# Nanobody variants against a bacteriocin immunity protein

Target, a bacteriocin immunity protein from Lactobacillaceae: MSTDKDLTVRANAKQYIDDLYNQLIVRKDQSSELRDITDVLLQSYKKMDDVKNPEALVNRLVNYIRSQALKAKIHFPSDQENLVIELETIGQRAGLNGVYMADYSDKSQFYSLLEKIPKR

Starting nanobody, numbered sequentially along the chain: QVQLVESGGGMVQPGGSLRLSCAASGFTSNKGLMSWVRRAPGKGPEWVSDIGYTGRLIWYADSVKGRFTISRDNAKNTLYLQMNSLKPEDTALYYCARLESVGGKMELHWGQGTQVTVSS

Backbone model:
Amino acid sequence: MSTDKDLTVRANAKQYIDDLYNQLIVRKDQSSELRDITDVLLQSYKKMDDVKNPEALVNRLVNYIRSQALKAKIHFPSDQENLVIELETIGQRAGLNGVYMADYSDKSQFYSLLEKIPKR
Amino acid sequence: QVQLVESGGGMVQPGGSLRLSCAASGFTSNKGLMSWVRRAPGKGPEWVSDIGYTGRLIWYADSVKGRFTISRDNAKNTLYLQMNSLKPEDTALYYCARLESVGGKMELHWGQGTQVTVSS
């Protein structure tokens, strides 16, 4: 069950995800990694209202984005970078309880056992 | 070597105002979330406020909401806390704090603190 603060966090996260997704899908330099990023953005958007800890989901999302961008040498212009930074701010509030040891490059962490993971 | 140096504390009567500053240096990225935390005499640390890099996302503890204003100047890598309508219960050592990811862990850094004393 969400509090007023959780509803605001979810709404802000969804807005930033939507804005970033829409900017990324129209880039001319579509790599498999960029398409994996947009897949994970969409999946995170769909789950944002249902997850128990939206900041933790956003933290995993940002770590994935940064990992894939490093791997594919994807450059984010300032407007895209600012959107990632806003998401990063939300994810950092997962804070001391959000120590992550998972493989940040693993796309499957964003899908349940019953969901199909798009291959790119 | 990361450094956080707080300043601007002092003695003030109830209802008075103070502005705290925190100079940050030595961090790998200057784009992280920054925070104010306070420790009253004989008590544990109490979170006061967070601000994201762009200043768009800001959070306050209920006990200070409406009286304190957090801000940052990214060109100077400096964090501020404007404290108005000060109360005796605001008496505390105030720390500037920042989370940094080190080896996949979030580590909290803080400075030496600056003393705020509110008394008649």

All structures and binding effects described here were predicted by computation; none was measured in a laboratory.

## 1. Leu57Trp

Leu57Trp, in the binder's CDR2, ranked lower than the starting design, which remained the template. Leucine had rested against target Asn12, Tyr16, Thr89 and Ile90, all in helices. The mutant could not be placed reliably, so its contacts were unknown, but the indole ring may have been too broad for this patch.

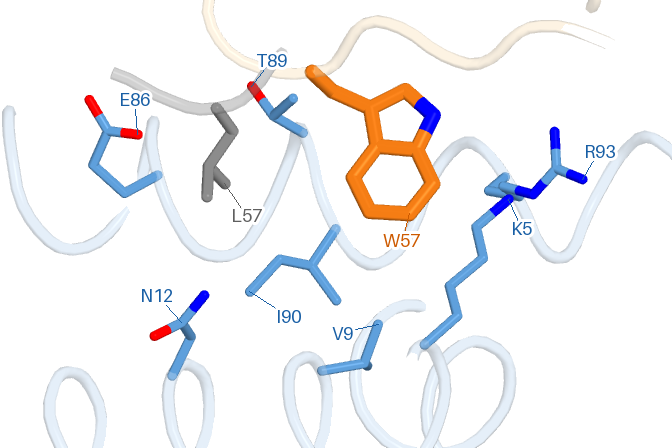
Leu57Trp, with the old side chain in gray, the new one in orange and target residues, including Asn12, Thr89 and Ile90, in blue. These views use one predicted model apiece and draw its polar contacts as dashes; some don't hold up in repeat predictions, and the text doesn't count them.

## 2. Leu33Trp + Thr54Val

Leu33Trp + Thr54Val, spanning CDR1 and CDR2, underperformed the template in silico. Binder Leu33 had lain against target Gln92 and made a backbone hydrogen bond to it, while binder Thr54 had hydrogen-bonded to target Glu86. No dependable pose emerged for the mutant. Valine has threonine's shape without its hydroxyl, and tryptophan adds considerable bulk, so either change could have been responsible.

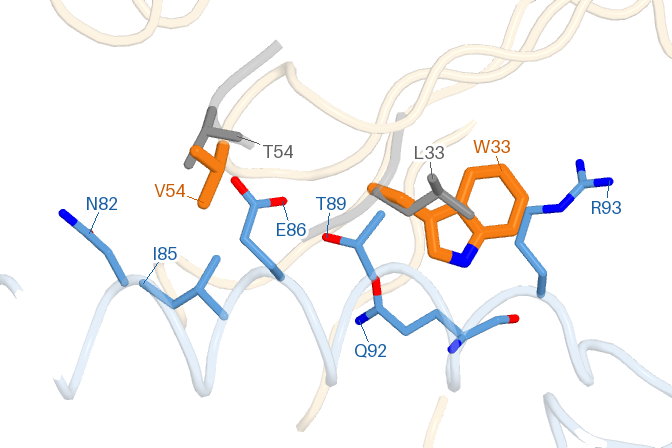
Leu33Trp + Thr54Val superimposed on the template's pose, near target Glu86, Thr89 and Gln92.

## 3. Asn30Ser

Asn30Ser in CDR1 ranked about level with the template and was not kept. Neither asparagine nor serine held a persistent contact with the target, which probably explained why exchanging these small polar residues mattered so little.

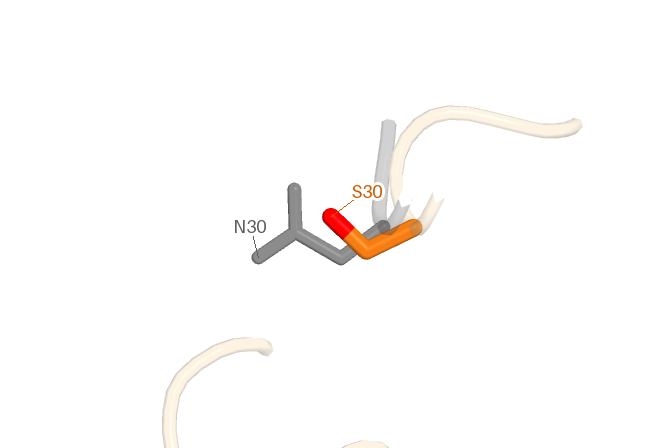
Asn30Ser, with no target residue near enough to be drawn.

## 4. Lys31Asn + Met106Leu

With Lys31Asn + Met106Leu, the modelled interface improved, and this mutant became the template. In CDR1, lysine had leaned on target Ile85, whereas asparagine made a backbone hydrogen bond to target Gln92. In CDR3, methionine had met only Gln92, but leucine also reached target Asn59, Ala94 and Gly95. Binder Leu99 gained contact with Gln92 as well. Branched leucine may have fitted the surface over those small alanine and glycine residues more closely, although neither change was tested alone.

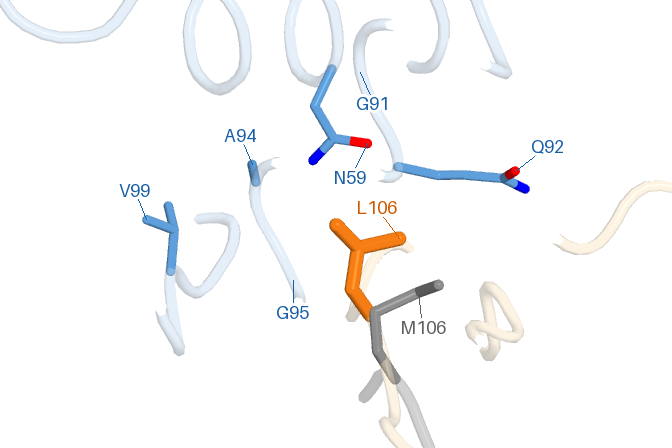
Met106Leu among target Asn59, Gln92, Ala94 and Gly95.

## 5. Ser35Trp + Leu57Ser

Ser35Trp + Leu57Ser was predicted to impair binding severely and was dropped. Ser35 in CDR1 had only grazed target Leu96, while Leu57 in CDR2 had covered target Tyr16, Thr89 and Ile90. The mutant's placement was uncertain. Serine at 57 would have given up nonpolar contact, and tryptophan at 35 may have needed more room than was available.

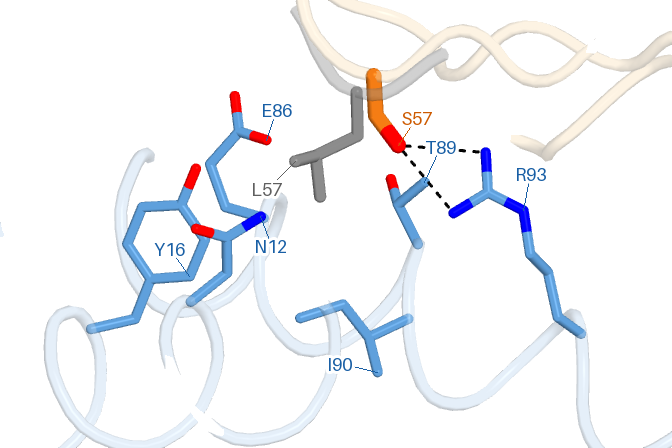
Leu57Ser beside target Tyr16, Thr89 and Ile90.

## 6. Gly32Ala + Leu99Trp

Gly32Ala + Leu99Trp ranked far lower than the template. Gly32 in CDR1 had brushed target Gln92, and Leu99 in CDR3 had sat against target Gln92, Gly95 and Leu96. With no trustworthy model of the new complex, crowding was only an inference: both changes added volume where the binder already approached the target helix.

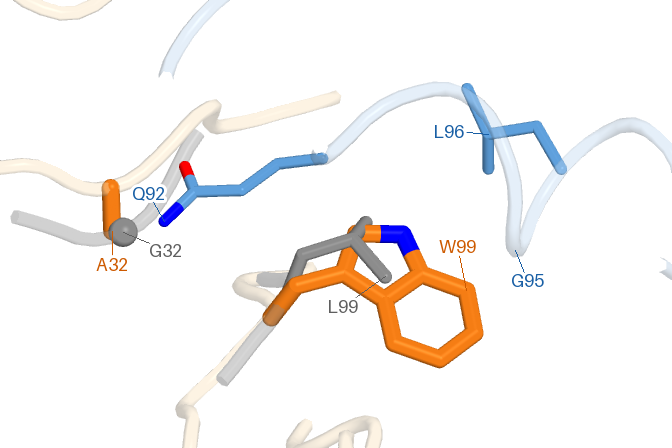
Gly32Ala + Leu99Trp with target Gln92, Gly95 and Leu96.

## 7. Gly52Ser + Leu57Ile

The CDR2 pair Gly52Ser + Leu57Ile was markedly inferior by the score. Binder Gly52 had made marginal contact with target Thr89, which binder Leu57 also met, along with target Tyr16 and Ile90. The mutant had no well-defined binding position. Both changes looked mild, but serine adds a side chain where there was none, and isoleucine branches closer to the backbone than leucine. Either might have upset a close fit around Thr89.

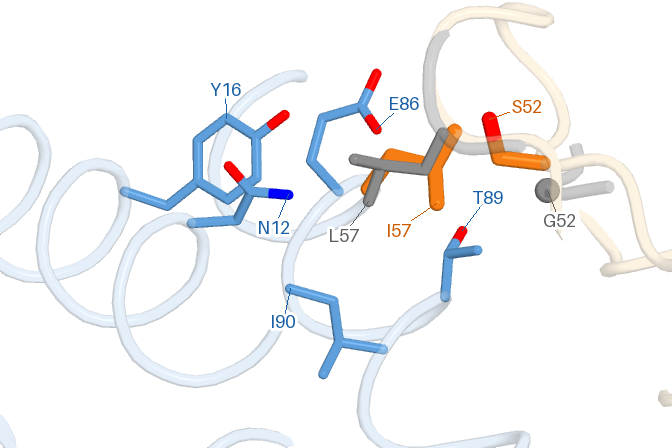
Gly52Ser + Leu57Ile near target Tyr16, Thr89 and Ile90.

## 8. Gly32His + Leu106His

The modelled interface deteriorated sharply with Gly32His + Leu106His. In the template, CDR1 Gly32 had skimmed target Gln92, and CDR3 Leu106 had fitted against target Asn59, Gln92, Ala94 and Gly95. The histidines could not be positioned with confidence. A polar, flat ring may have been a poor substitute for leucine, too large a replacement for glycine, or both.

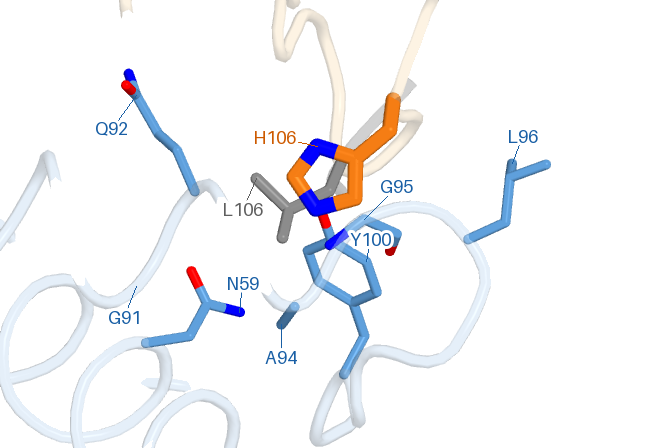
Leu106His with target Asn59, Gln92, Ala94 and Gly95.

## 9. Gly32Gln + Asp50Leu

Gly32Gln + Asp50Leu underperformed heavily in silico, leaving the template as it was. Asp50 in CDR2 had formed a salt bridge with target Arg93, which uncharged leucine could not reproduce. Glutamine also put a long side chain where binder Gly32 had lightly met target Gln92. The lost charge pairing was a plausible cause, but the changes came together and the predicted pose was unreliable.

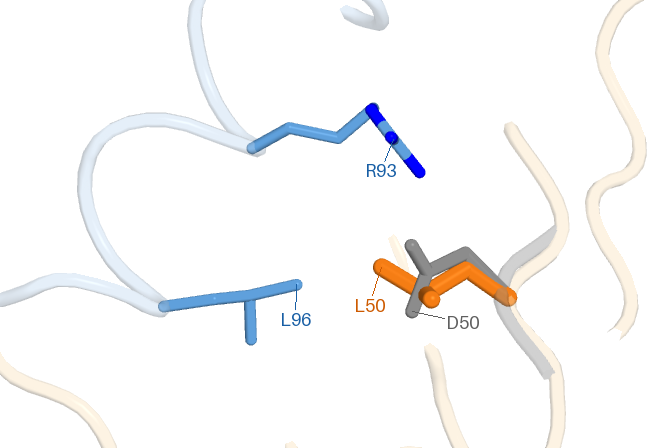
Asp50Leu overlaid on the template's pose, with target Arg93 and Leu96.

## 10. Gly52Ala + Arg56Ser

Gly52Ala + Arg56Ser, both in CDR2, ranked much lower and was set aside. Binder Arg56 had lain along target Glu86, and binder Gly52 had just reached target Thr89. No credible pose was obtained. Serine removed much of the side chain that had covered Glu86, while alanine may have intruded on Thr89 or restricted a backbone shape available to glycine.

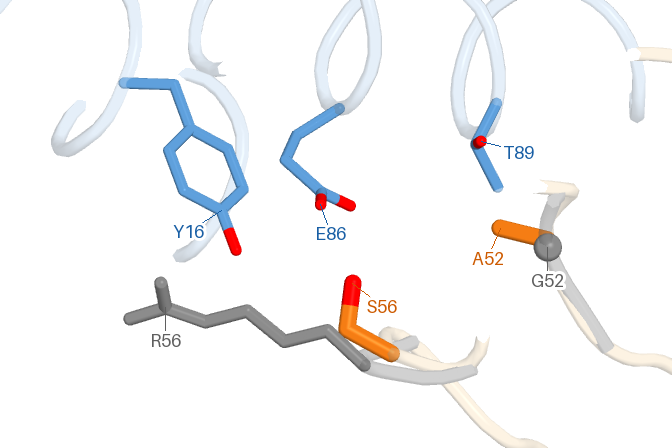
Gly52Ala + Arg56Ser placed on the template's pose, beside target Tyr16, Glu86 and Thr89.

## 11. Lys105Gly

Lys105Gly in CDR3 was predicted to improve binding and joined the template. Lysine had only a glancing contact with target Tyr100, and glycine made similarly faint contacts with Tyr100 and Met101 in that target loop. These contacts did not explain the gain. Glycine may have let CDR3 settle more easily, or removed a charge that had no partner.

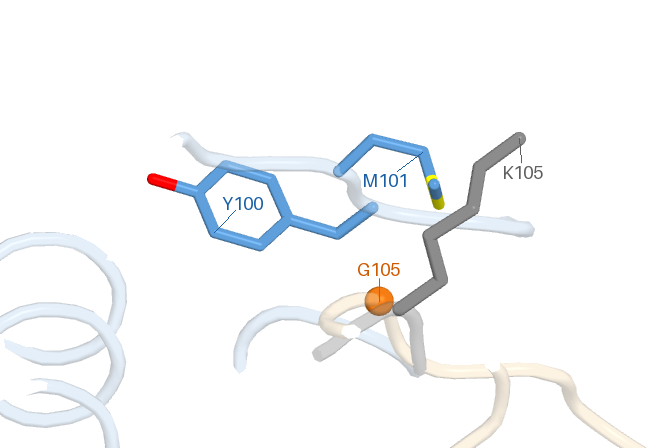
Lys105Gly next to target Tyr100 and Met101.

## 12. Trp59Gln + Leu99Tyr

By the score, Trp59Gln + Leu99Tyr was far inferior to the new template. Trp59 in CDR2 had rested on target Thr89 and Arg93, and Leu99 in CDR3 on target Gln92, Gly95 and Leu96. The mutant's contacts could not be established. An indole offers a broad face to an arginine side chain, which glutamine probably could not match, and tyrosine may have been oversized at 99.

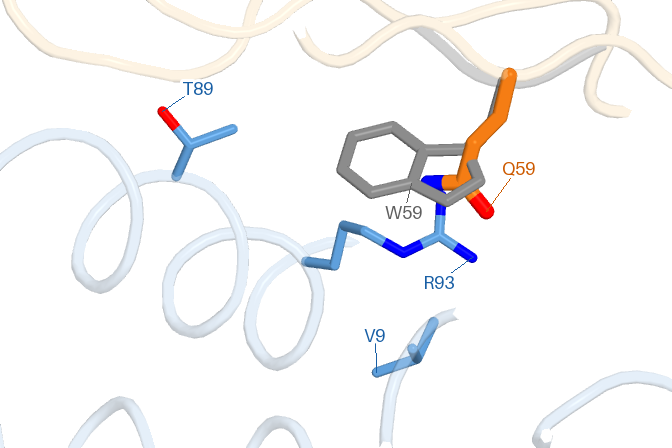
Trp59Gln superimposed on the template's pose, with target Val9, Thr89 and Arg93.

## 13. Leu99Trp + Leu106Tyr

The CDR3 pair Leu99Trp + Leu106Tyr was predicted to impair binding greatly. Both binder leucines had contacted target Gln92 and Gly95, with Leu99 extending to target Leu96 and Leu106 to target Ala94. Modelling gave no convincing arrangement for the mutant. Two large aromatic rings aimed at the same short stretch of helix may have held the loop away from it.

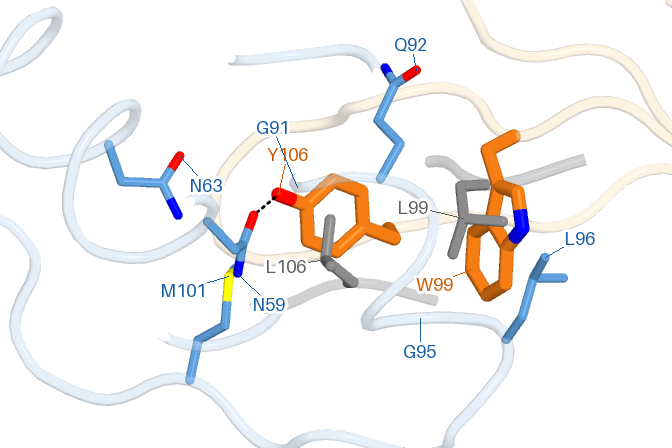
Leu99Trp + Leu106Tyr around target Asn59, Gln92, Gly95 and Leu96.

## 14. Asn31Pro + Thr54Ala

Asn31Pro + Thr54Ala ranked far below the template. Asn31 in CDR1 had supplied a backbone hydrogen bond to target Gln92, and Thr54 in CDR2 a hydrogen bond to target Glu86. Proline constrains the backbone and lacks an amide hydrogen, while alanine has no hydroxyl. Both bonds were therefore at risk, although the pose was too uncertain to confirm either loss.

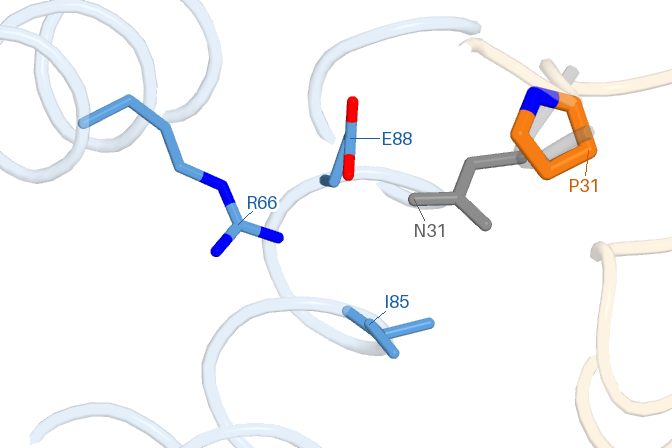
Asn31Pro overlaid on the template's pose, near target Arg66, Ile85 and Glu88.

## 15. Arg56Ile + Leu99Val

Arg56Ile + Leu99Val outperformed the template in silico and replaced it. In CDR2, isoleucine kept arginine's contact with target Glu86, suggesting that a positive charge was not required there. In CDR3, valine kept leucine's contacts with target Gln92, Gly95 and Leu96. Nearby, binder Ser101 gained hydrogen bonds to target Glu88 and Gln92. The shorter valine may have let the loop move closer to the helix, but the gain could not be assigned to one change.

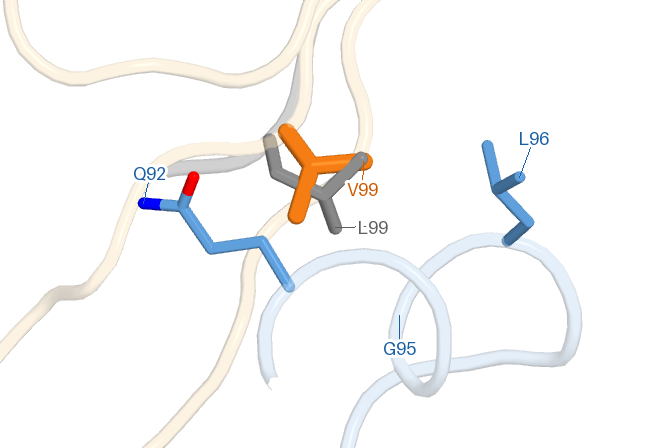
Leu99Val facing target Gln92, Gly95 and Leu96.

## 16. Leu57Trp

Leu57Trp, now made on the updated template, again ranked lower. The CDR2 leucine had contacted target Tyr16, Glu86, Thr89 and Ile90. Tryptophan retained only Thr89 of these and reached target Thr8, Val9 and Arg93 instead. Binder Trp59 left Thr89 and Arg93 for target Lys5, and binder Ser101 lost its bond to target Glu88. The new ring seemed to have displaced its neighbour, a cost that added contact between framework Trp47 and target Leu96 did not offset.

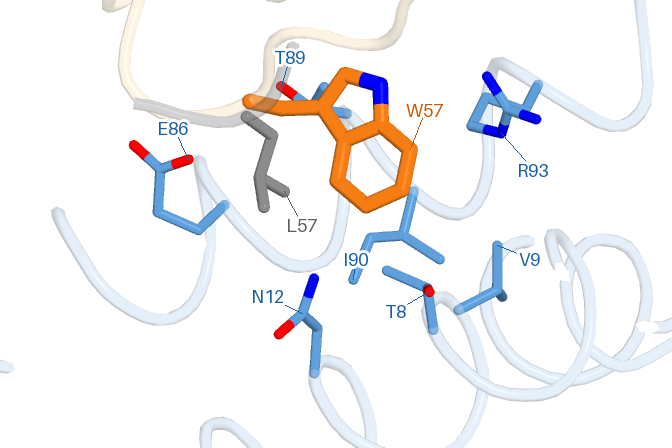
Leu57Trp among target Thr8, Val9, Thr89, Ile90 and Arg93.

## 17. Ile56Arg + Val99Ala

With Ile56Arg + Val99Ala, the modelled interface deteriorated greatly, and neither change was kept. The restored CDR2 arginine still met target Glu86, although binder Leu57 no longer did. In CDR3, alanine held on to target Gln92 but lost valine's contacts with Gly95 and Leu96. A lone methyl group was probably too short to span that surface, though the reversal at 56 may have contributed too.

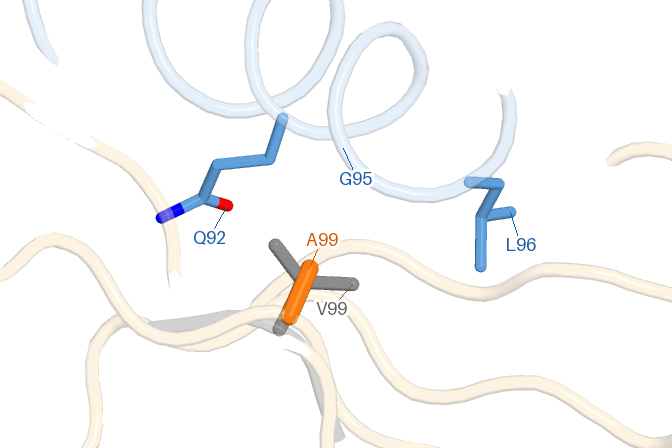
Val99Ala with target Gln92, Gly95 and Leu96.

## 18. Leu108Thr

Leu108Thr in CDR3 left predicted binding essentially unchanged, so the template kept leucine. Nonpolar contact with target Leu96 gave way to a hydrogen bond to the backbone of target Gly95. Binder Asn31 gained a hydrogen bond to target Glu88 and binder Ser35 settled against Leu96, while binder Val99 lost Gly95. The gains and losses apparently cancelled.

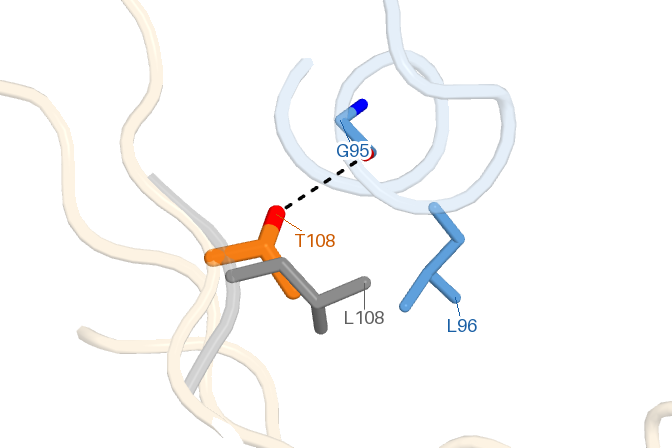
Leu108Thr beside target Gly95 and Leu96.

## 19. Trp59Glu + Gly103Trp

Trp59Glu + Gly103Trp was inferior by the score and was not adopted. In CDR2, tryptophan's contacts with target Thr89 and Arg93 were replaced by glutamate's fleeting ones with target Lys5, Thr8 and Arg93, with no new salt bridge despite the complementary charge. In CDR3, glycine had grazed target Met101 and Tyr104, whereas tryptophan lay against Tyr104. Binder Asp50 also made closer contact with Arg93. These additions probably failed to repay the loss of the ring at 59.

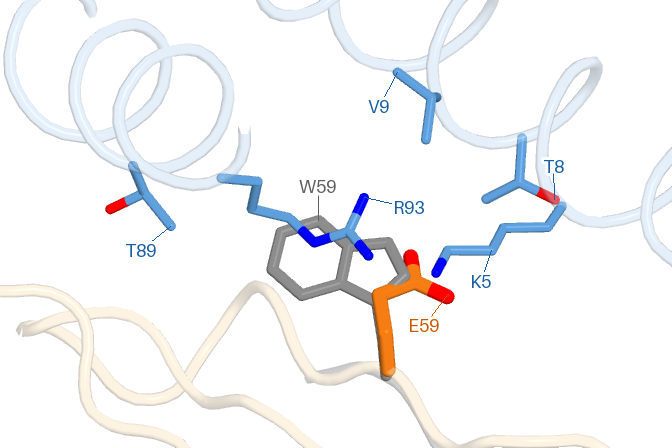
Trp59Glu near target Lys5, Thr8, Thr89 and Arg93.

## The final design and what the target favors

The best design was mutant 15, which carried Lys31Asn + Arg56Ile + Leu99Val + Lys105Gly + Met106Leu. It ranked far higher than the start, and its interface was predicted with confidence.

Final sequence: QVQLVESGGGMVQPGGSLRLSCAASGFTSNNGLMSWVRRAPGKGPEWVSDIGYTGILIWYADSVKGRFTISRDNAKNTLYLQMNSLKPEDTALYYCARVESVGGGLELHWGQGTQVTVSS

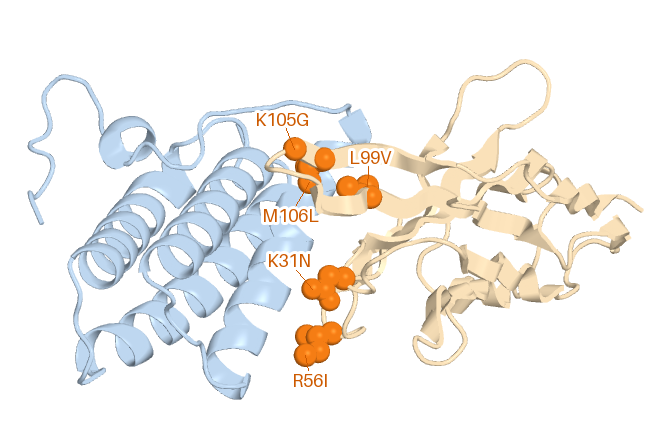
The whole final complex, with the target in pale blue, the binder in pale orange and side chains that differ from the start as orange spheres.

The predictions favored a binder that followed the target's helical surface from Glu86 to Leu96 with moderately sized aliphatic side chains. In CDR2, that meant Ile56 against target Glu86 and Leu57 across target Tyr16, Glu86, Thr89 and Ile90. Leu33 in CDR1, with Val99 and Leu106 in CDR3, covered the target from Gln92 to Leu96. A large aromatic suited binder position 59, over target Thr89 and Arg93, and framework Trp47 met target Lys5.

The favored polar contacts were binder Asp50 paired with target Arg93, binder Thr54 bonded to target Glu86, and binder Ser101 bonded to target Glu88 and Gln92. Gln92 also took backbone hydrogen bonds from binder Asn31 and Leu33. Glycine was preferred to lysine at binder position 105, while serine at 30 and threonine at 108 were tolerated.

The clearest change to avoid was tryptophan at binder position 57, which ranked lower on its own in two backgrounds. The remaining cautions, like the preferences at 31, 56, 99 and 106, rested on paired changes and were less certain. The predictions disfavored rings at 33, 35, 99 and 106, proline at 31, alanine at 99, serine at 56, serine or isoleucine at 57, and polar replacements for Trp59. They favored keeping the polar groups of Asp50 and Thr54, and leaving positions 32 and 52 as glycine.